# Antibody Fv replacements against a Comamonadaceae acyl carrier protein

Target, an acyl carrier protein from Comamonadaceae: MTDDPLIPWLRSELARLLDVPTDRIAADTQILELGLDSLAAVRLCGTISEKVGFDVDPMLVFDFPTIDEMVTHLRGLASATEPNA

Starting Fv (heavy chain HC and light chain LC, each numbered sequentially): VH: QVQLVQSGAEVKKPGSSVKVSCKSSGGFDDDSYISWVRQAPGQGLDWMGGIDPIEDTAAYAQKFQGRVTISADIFSNTAYMELNSLTSEDTAVYFCARQRKLSSPERQEVWGQGTTVTVSS VL: QSALTQPPAVSGTPGQRVTISCSGSDSRIEYLRLNWYQQFPGTAPKLLIYSNNKRASVVPDRFSGSKSGTSASLAISGLQSEDEAEYYCAASVEYFKIMVFGGGTQLTVL

This is the structural model for those sequences.
């Protein structure tokens, strides 16, 4: 969980999208409190979709408003895709 | 252009291991994964795992975790799949495939010819 | 037990349009990017469709893919006898390095 490379990647992408230093963004930071508007949410989710290979939309940020929550959710979707282990 | 040539058919006893090779004629690049897929007689396709041969990172289907090892040798341009603790249920044709990463502008796949592994008592 | 469900068989006659469905065991197929493969007996699979609806190189445009809500489909228009084969949907999630195949659908051309 804490070692998932997606976490630092998302920190960098959010920092770039919002034009803020990366140290303003922790894995438990509420992303909507950083001033993320609807266009930036669309752009973020498009970038996430291409990174991971899912078709996700901006509801991801609304439903899972921290990096930790988004990564946990994306991992859960991947696990549900595999047949029984 | 790129071809995947697999090692020949194998007959194995239960409890033994098999290691199948898959040589890429054009070598490996950083835009592709090598996947291993098997197919039991009259059955469907069953993904076993894959490897990024440049990053040397492998992943495995949960069904095969602990029994399969996937590796690659960039100097011989060859990927390998080793399956341990064989049972008759492992009788199948084993395929390797080169699949393109999402970052690649091309989505073409190249598949090996298949390697028949028969496990009989 | 595949996470992706396909009918075991479909049939059609030359010139018809046939569809092959693919659905998830739950309603989460909407997040998945689906591929479709064609396999003739004794040969390796061939990629037809990737990312739900994009045709692979040199695949005729009479093959098309779609995804709507909780299901996906491969459509074959202008059915030809050489289309008789087994067809698989598959899901691939690159970052998590996961791939699953549906159970396969035998297409018979009458």
């Amino acid at each position: 969980m804490t070692d998932d490379p997606l976490i630092p990647w998302l920190r960098s992408e959010l920092a770039r999208l919002l034009d803020v230093p990366t140290d303003r963004i922790a894995a438990d930071t509420q992303i909507l409190e950083l001033g993320l508007d609807s266009l930036a949410a669309v752009r973020l989710c498009g970038t996430i979709s291409e990174k991971v290979g899912f078709d996700v939309d901006p509801m991801l940020v609304f439903d899972f408003p921290t990096i930790d929550e988004m990564v946990t959710h994306l991992r859960g979707l991947a696990s549900a895709t595999e047949p029984n282990a | 252009q790129v071809q995947l040539v697999q090692s020949g058919a194998e007959v194995k006893k239960p409890g033994s291991s098999v290691k199948v090779s898959c040589k890429s004629s054009g070598g490996f690049d950083d835009d592709s994964y090598i996947s291993w897929v098997r197919q039991a007689p009259g059955q469907g396709l069953d993904w076993m795992g894959g490897i990024d041969p440049i990053e040397d990172t492998a992943a495995y289907a949960q069904k095969f975790q602990g029994r399969v090892t996937i590796s690659a040798d960039i100097f011989s341009n060859t990927a390998y799949m080793e399956l341990n603790s064989l049972t008759s249920e492992d009788t199948a044709v084993y395929f390797c495939a080169r699949q393109r990463k999402l970052s690649s502008p091309e989505r073409q796949e190249v598949w090996g010819q298949g390697t028949t592994v028969t496990v009989s008592s | 037990q595949s996470a992706l469900t396909q009918p075991p068989a479909v049939s059609g006659t030359p010139g018809q349009r046939v569809t092959i469905s693919c659905s998830g065991s739950d309603s989460r197929i909407e997040y998945l990017r689906l591929n479709w493969y064609q396999q003739f007996p004794g040969t390796a699979p061939k990629l037809l469709i990737y990312s739900n609806n994009k045709r692979a190189s040199v695949v005729p445009d009479r093959f098309s893919g779609s995804k709507s809500g909780t299901s996906a489909s491969l459509a074959i228009s202008g059915l030809q006898s050489e289309d008789e084969a087994e067809y698989y949907c598959a899901a691939s999630v690159e970052y998590f390095k996961i791939m699953v195949f549906g159970g396969g659908t035998q297409l018979t051309v009458l």

Every statement about binding was inferred from predicted structures, and neither structures nor outcomes were measured.

## CDR-L1 and CDR-L3 near target F54

Trial 1 combined LC R33->T + LC Y95->V. LC R33 formed salt bridges with target E50 and D55. LC Y95 hydrogen-bonded to target D4 and the backbones of L6 and V52, and lay against L6, K51 and V52. The pair was predicted to impair binding severely, and no reliable complex emerged. Threonine lacks arginine's charge and valine lacks tyrosine's reach and hydroxyl, so either loss could have been responsible.

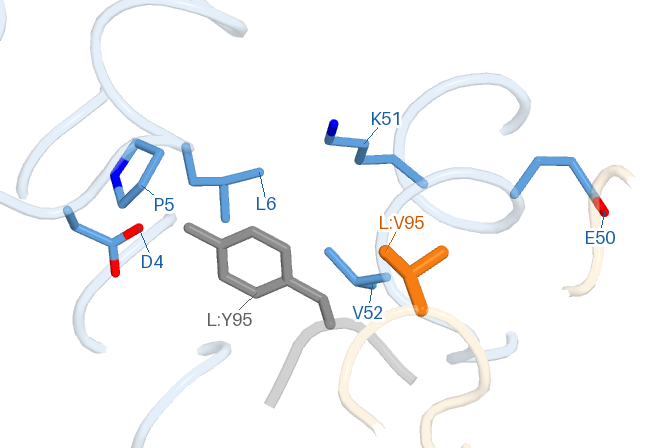
LC Y95->V, overlaid on the template pose near target D4, L6, K51 and V52, with the old side chain gray, the new one orange and target residues blue. In every panel, a dashed line is a polar contact in that particular model; the text counts only contacts that most of the models share.

In trial 2, LC Y31->W + LC L32->S altered adjacent CDR-L1 residues. LC Y31 touched target L77 and shared a backbone hydrogen bond with D55, while LC L32 rested against target F54 and T81. The variant ranked far worse and could not be placed with confidence. Serine probably left the phenylalanine ring poorly covered, although the larger tryptophan may also have fitted badly.

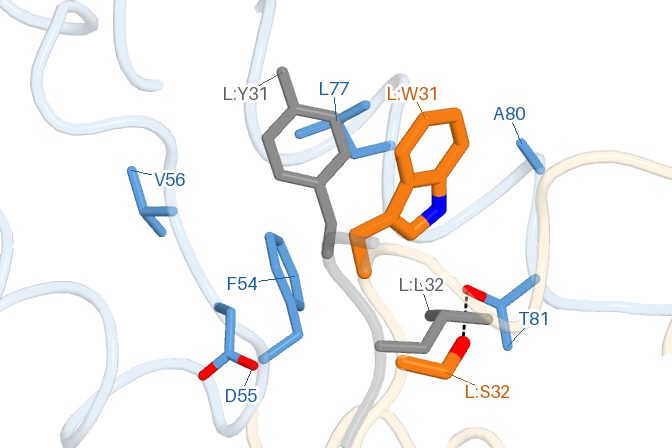
LC Y31->W + LC L32->S near target F54, D55, L77 and T81.

Trial 3 introduced LC L32->N + LC I98->K, at a leucine touching target F54 and T81 and an isoleucine touching target A78 and E82. These replacements were expected to hurt greatly, and the binding mode was uncertain. Both put polar groups where hydrocarbon had met the target, plausibly making the surface costlier to bury.

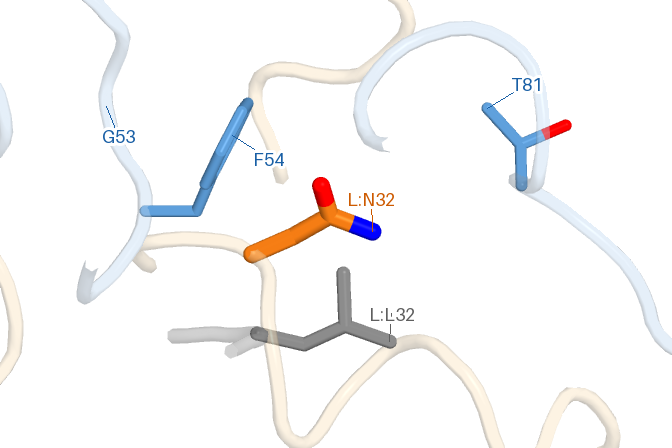
LC L32->N near target G53, F54 and T81.

## CDR-L3 and neighboring loops

Trial 4 paired HC Q108->M + LC E94->P. HC Q108, in CDR-H3, had no consistent target contact, and LC E94 made a backbone hydrogen bond with target V52. The variant ranked better and became the template. The methionine stayed clear of the target, while the proline only grazed V52 and G53, without that hydrogen bond. LC F96 shifted its contact from target F54 to V52. Proline may have stiffened CDR-L3, or losing a negative charge may have suited this acidic target, but neither replacement was tested alone.

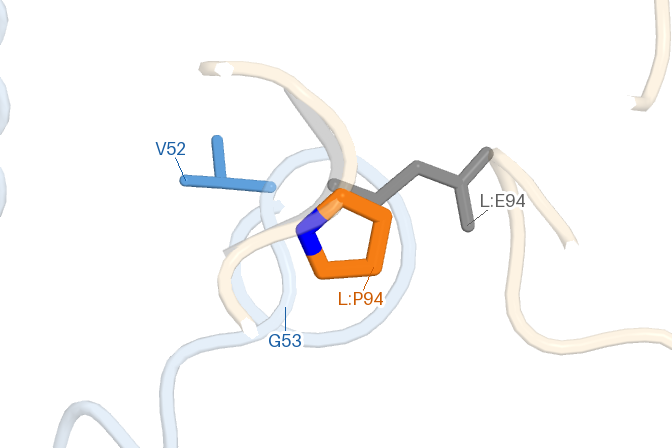
LC E94->P beside target V52 and G53.

Trial 5 applied LC L34->F + LC I98->L. LC L34 made no lasting contact, whereas LC I98 had lain against target A78 and E82. This combination was predicted to improve binding and was carried forward. LC F34 remained off the target and LC L98 kept the A78 contact. Elsewhere, HC Q62 gained a backbone hydrogen bond to target E82 and a contact with A85, and LC L32 lost T81. A subtle repacking of the light-chain loops may have seated the target's C-terminal end better.

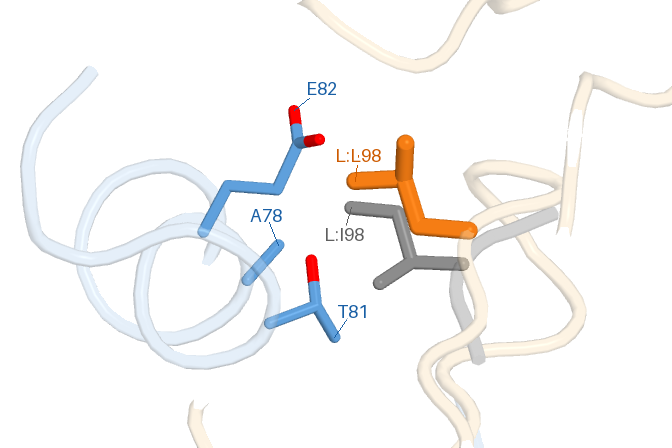
LC I98->L near target A78, T81 and E82.

## CDR-H3 at the edge of the interface

Trial 6 tested HC L102->N + HC E106->Y. The leucine just brushed target E50, and the glutamate had no regular partner on the target. The variant was predicted to bind much worse. Neither new residue engaged the target, and contacts at its tail loosened, with HC Q62 losing A85 and LC A3 and LC D26 losing P83. Changes so far from the replaced residues offered no direct explanation.

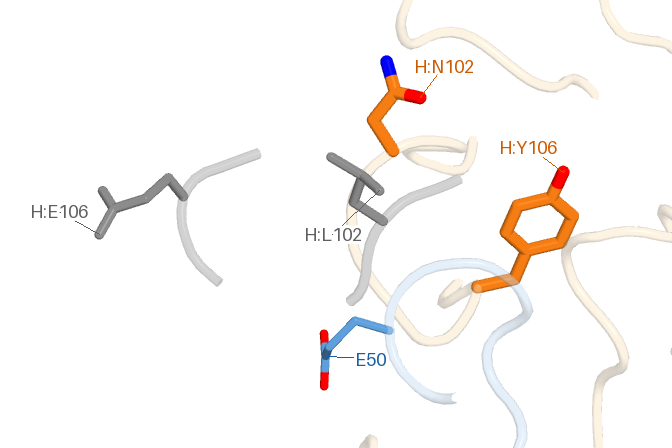
HC L102->N + HC E106->Y with target E50.

Trial 7 joined HC E106->Y + LC M99->G, again replacing the non-contacting glutamate, along with a CDR-L3 methionine that skimmed target T81. Together they were predicted to be very harmful, and the complex was poorly defined. So little direct contact was at stake that an effect on loop shape seemed more likely.

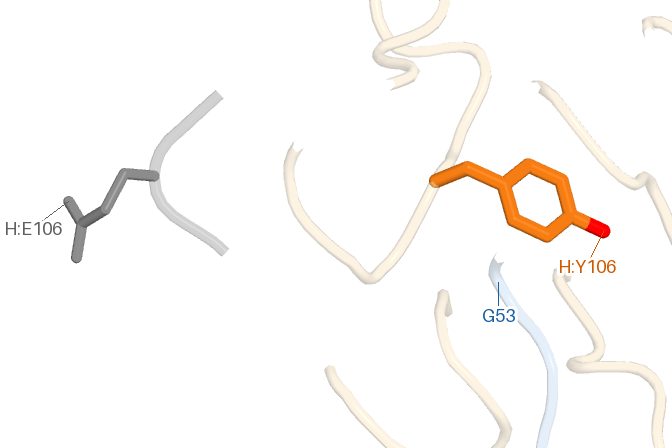
HC E106->Y, overlaid on the template pose, with target G53.

In trial 8, HC E106->Y + HC E109->D replaced CDR-H3 glutamates that both lacked stable target contacts. It ranked far below the template. The new side chains also stayed off the target, and the same contacts with target P83 and A85 disappeared as in trial 6. Having recurred with different partners, HC E106->Y was the likely cause, perhaps because the bulky ring disturbed CDR-H3.

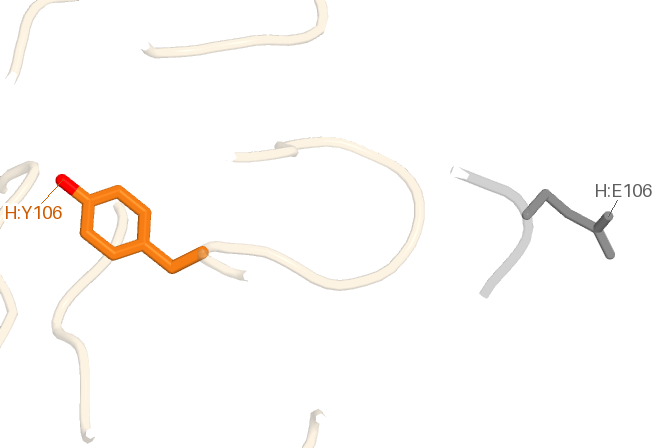
HC E106->Y, with the template overlaid on the variant's pose and no target residue near enough to draw.

## Light-chain loops along the target helices

Trial 9 comprised LC Y95->I + LC V100->F. The tyrosine bridged target D4 and L6 to K51 and V52, and the valine touched target T81. A large impairment of binding was predicted, with no dependable pose. Like valine in trial 1, isoleucine is short, branched and without a hydroxyl, suggesting that hydrophobicity alone could not stand in for tyrosine. Crowding by LC F100 was also possible.

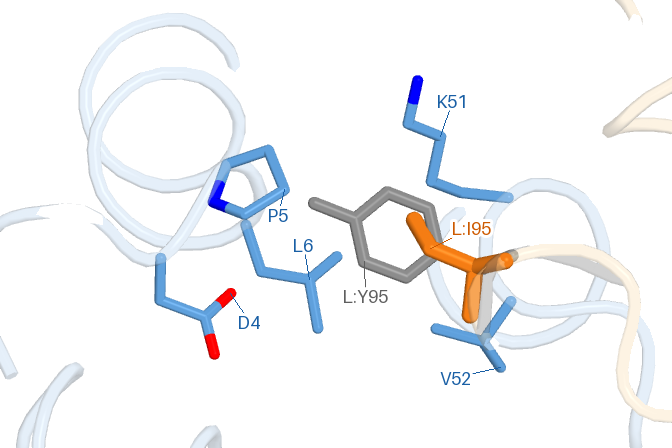
LC Y95->I near target D4, L6, K51 and V52.

Trial 10 returned to CDR-L1 with LC R28->Y + LC E30->H. In the template, LC R28 hydrogen-bonded to the backbone of target G76 and ran along L77, S79 and A80, while LC E30 had no persistent contact. The pair was expected to hurt badly, and its placement was unresolved. A rigid ring may have been unable to follow the helix and reach its backbone as arginine did, though the histidine could have contributed.

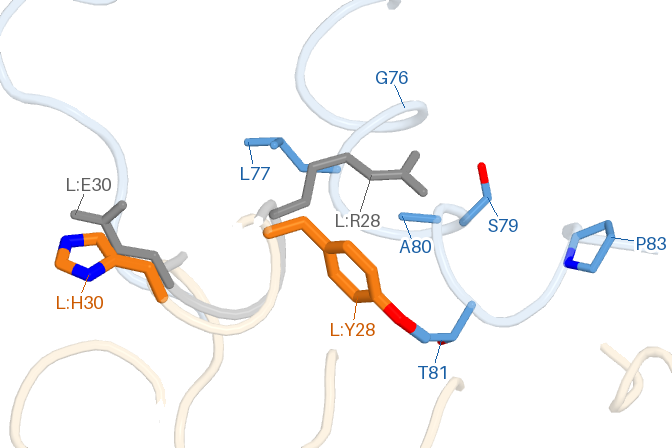
LC R28->Y + LC E30->H near target G76, L77, S79 and A80.

Trial 11 examined LC I29->V + LC L98->N, where the isoleucine made marginal contact with target A80 and the leucine met target A78. The variant ranked worse. The valine still grazed A80, but the asparagine touched T81 instead of A78. Although LC Y31 and LC F96 gained contacts with target D55 and F54, respectively, the result suggested that a nonpolar partner suited the A78 methyl group better.

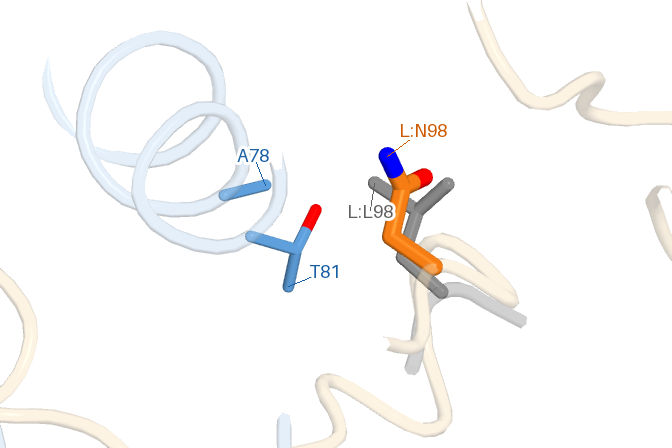
LC L98->N near target A78 and T81.

## The target segment from E50 to D55

Trial 12 brought together HC S103->N + LC R33->H. The serine lightly touched target E50. In this template, the arginine contacted target G53, hydrogen-bonded to the F54 backbone and formed a salt bridge with D55. The pair was predicted to be harmless but no improvement, so it was not retained. HC N103 made no consistent contact, while LC H33 hydrogen-bonded to D55 and the G53 backbone and leaned on F54. A hydrogen-bonding ring apparently could substitute for the salt bridge.

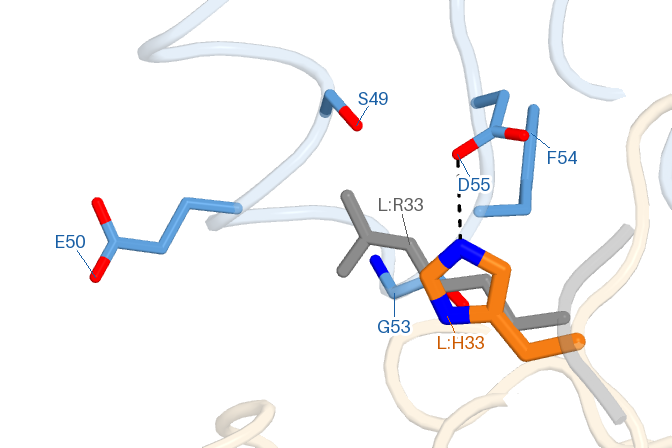
LC R33->H near target E50, G53, F54 and D55.

Trial 13 used LC R33->L + LC V93->I, replacing the same partner of target D55 and a CDR-L3 valine set against target F54 and A78. The variant was predicted to bind far worse, and no convincing complex formed. Unlike histidine, leucine offered the D55 carboxylate no hydrogen bond. The extra carbon of isoleucine may also have crowded F54.

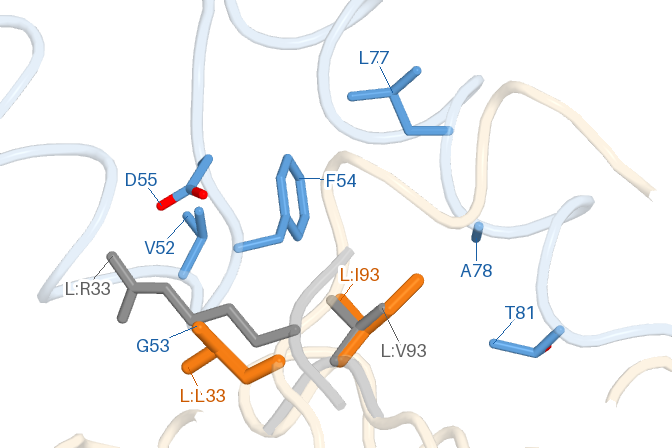
LC R33->L + LC V93->I near target G53, F54, D55 and A78.

Trial 14 combined HC L102->N + LC M99->G, at residues that only skimmed target E50 and T81, respectively. The pair was predicted to be helpful and became the template. The asparagine made no regular contact, and the glycine remained at the fringe of T81. However, HC P105 now met target G53, LC R28 hydrogen-bonded to S79 and LC F96 regained F54. The loops may have settled closer to the target's folded body. Contacts with target P83 and A85 were lost here too, so their loss alone could not explain trials 6 and 8. Both replacements had earlier accompanied HC E106->Y, which further implicated that tyrosine.

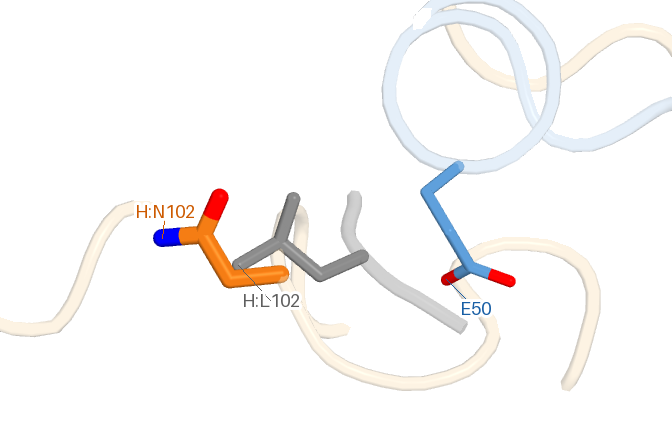
HC L102->N with target E50.

In trial 15, LC D26->S + LC L32->D changed CDR-L1 residues touching target A80 and F54, respectively. The variant ranked much worse, without a trustworthy pose. A carboxylate against the F54 ring and near acidic D55 was the more evident liability, although the serine's effect was not separated.

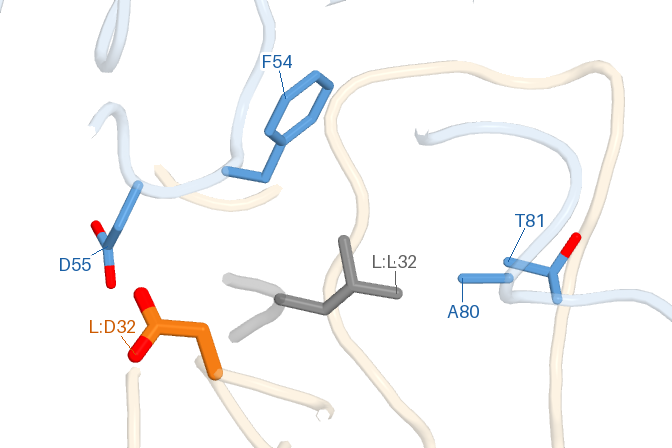
LC L32->D, overlaid on the template pose, near target F54, D55, A80 and T81.

Trial 16 tested HC S104->T + LC L32->G. The serine had a faint contact with target E50, and the leucine covered target F54. This was expected to hurt substantially, and the binding mode was again uncertain. Glycine removed the side chain altogether. Serine, asparagine, aspartate and glycine at LC 32 had all accompanied large predicted losses, pointing to a need for nonpolar bulk.

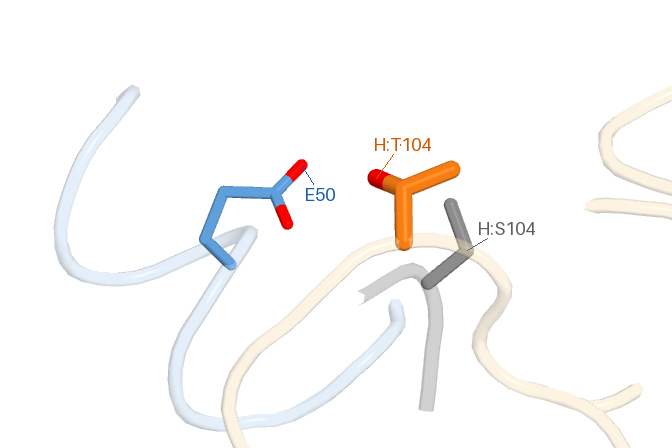
HC S104->T, overlaid on the template pose, with target E50.

Trial 17 paired HC Y33->G + LC R33->F. The CDR-H1 tyrosine brushed target K51, while the arginine formed salt bridges with target E50 and D55 and touched G53 and F54. The replacements were predicted to be highly harmful, leaving no well-defined complex. Phenylalanine has a ring, as histidine does, but lacks its hydrogen-bonding nitrogens. Removing the HC tyrosine may also have unsettled the neighboring loops.

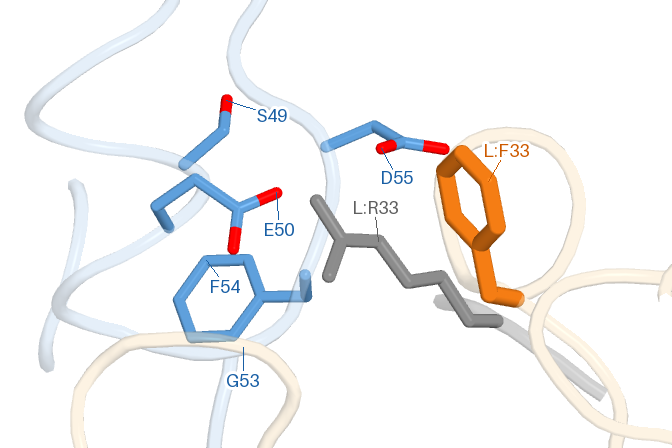
LC R33->F, overlaid on the template pose, near target E50, G53, F54 and D55.

## The interface as a whole

The best design came from trial 14 and carried HC L102->N + HC Q108->M + LC L34->F + LC E94->P + LC I98->L + LC M99->G. It ranked far better than the starting Fv, and its interface was confidently predicted.

Final Fv: VH: QVQLVQSGAEVKKPGSSVKVSCKSSGGFDDDSYISWVRQAPGQGLDWMGGIDPIEDTAAYAQKFQGRVTISADIFSNTAYMELNSLTSEDTAVYFCARQRKNSSPERMEVWGQGTTVTVSS VL: QSALTQPPAVSGTPGQRVTISCSGSDSRIEYLRFNWYQQFPGTAPKLLIYSNNKRASVVPDRFSGSKSGTSASLAISGLQSEDEAEYYCAASVPYFKLGVFGGGTQLTVL

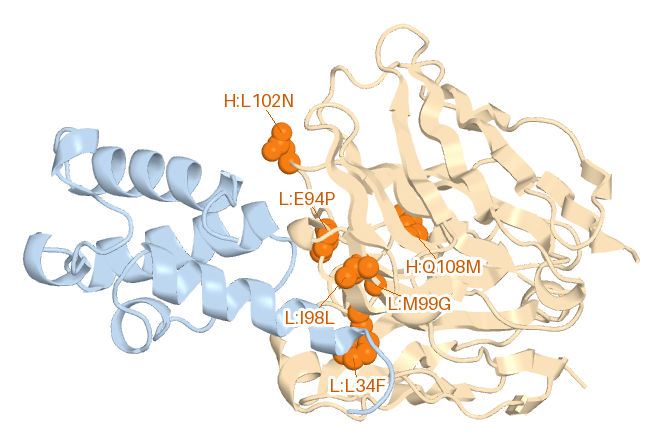
The final complex, with the target pale blue, the binder pale orange and side chains differing from the start as orange spheres.

The predictions favored an interface carried by CDR-L1 and CDR-L3, although paired replacements left each position's role an inference. Target F54 and the nearby helix called for nonpolar partners: leucine at LC 32, valine at LC 93 and phenylalanine at LC 96, which also reached L74, R75 and A78. Tyrosine at LC 95 supplied the length and hydrogen bonding to span target D4, L6, K51 and V52. Target D55 was best met by arginine or histidine at LC 33, with a backbone hydrogen bond from LC Y31, and arginine at LC 28 suited target G76 to A80.

Predicted gains came from pairs that spared these side chains and adjusted their surroundings, including proline at LC 94 and leucine at LC 98. The predictions disfavored small or polar residues at LC 32, threonine or nonpolar residues at LC 33, short branched residues at LC 95 and polar residues at LC 98. They also argued against tyrosine at HC 106, even though that position made no consistent contact with the target.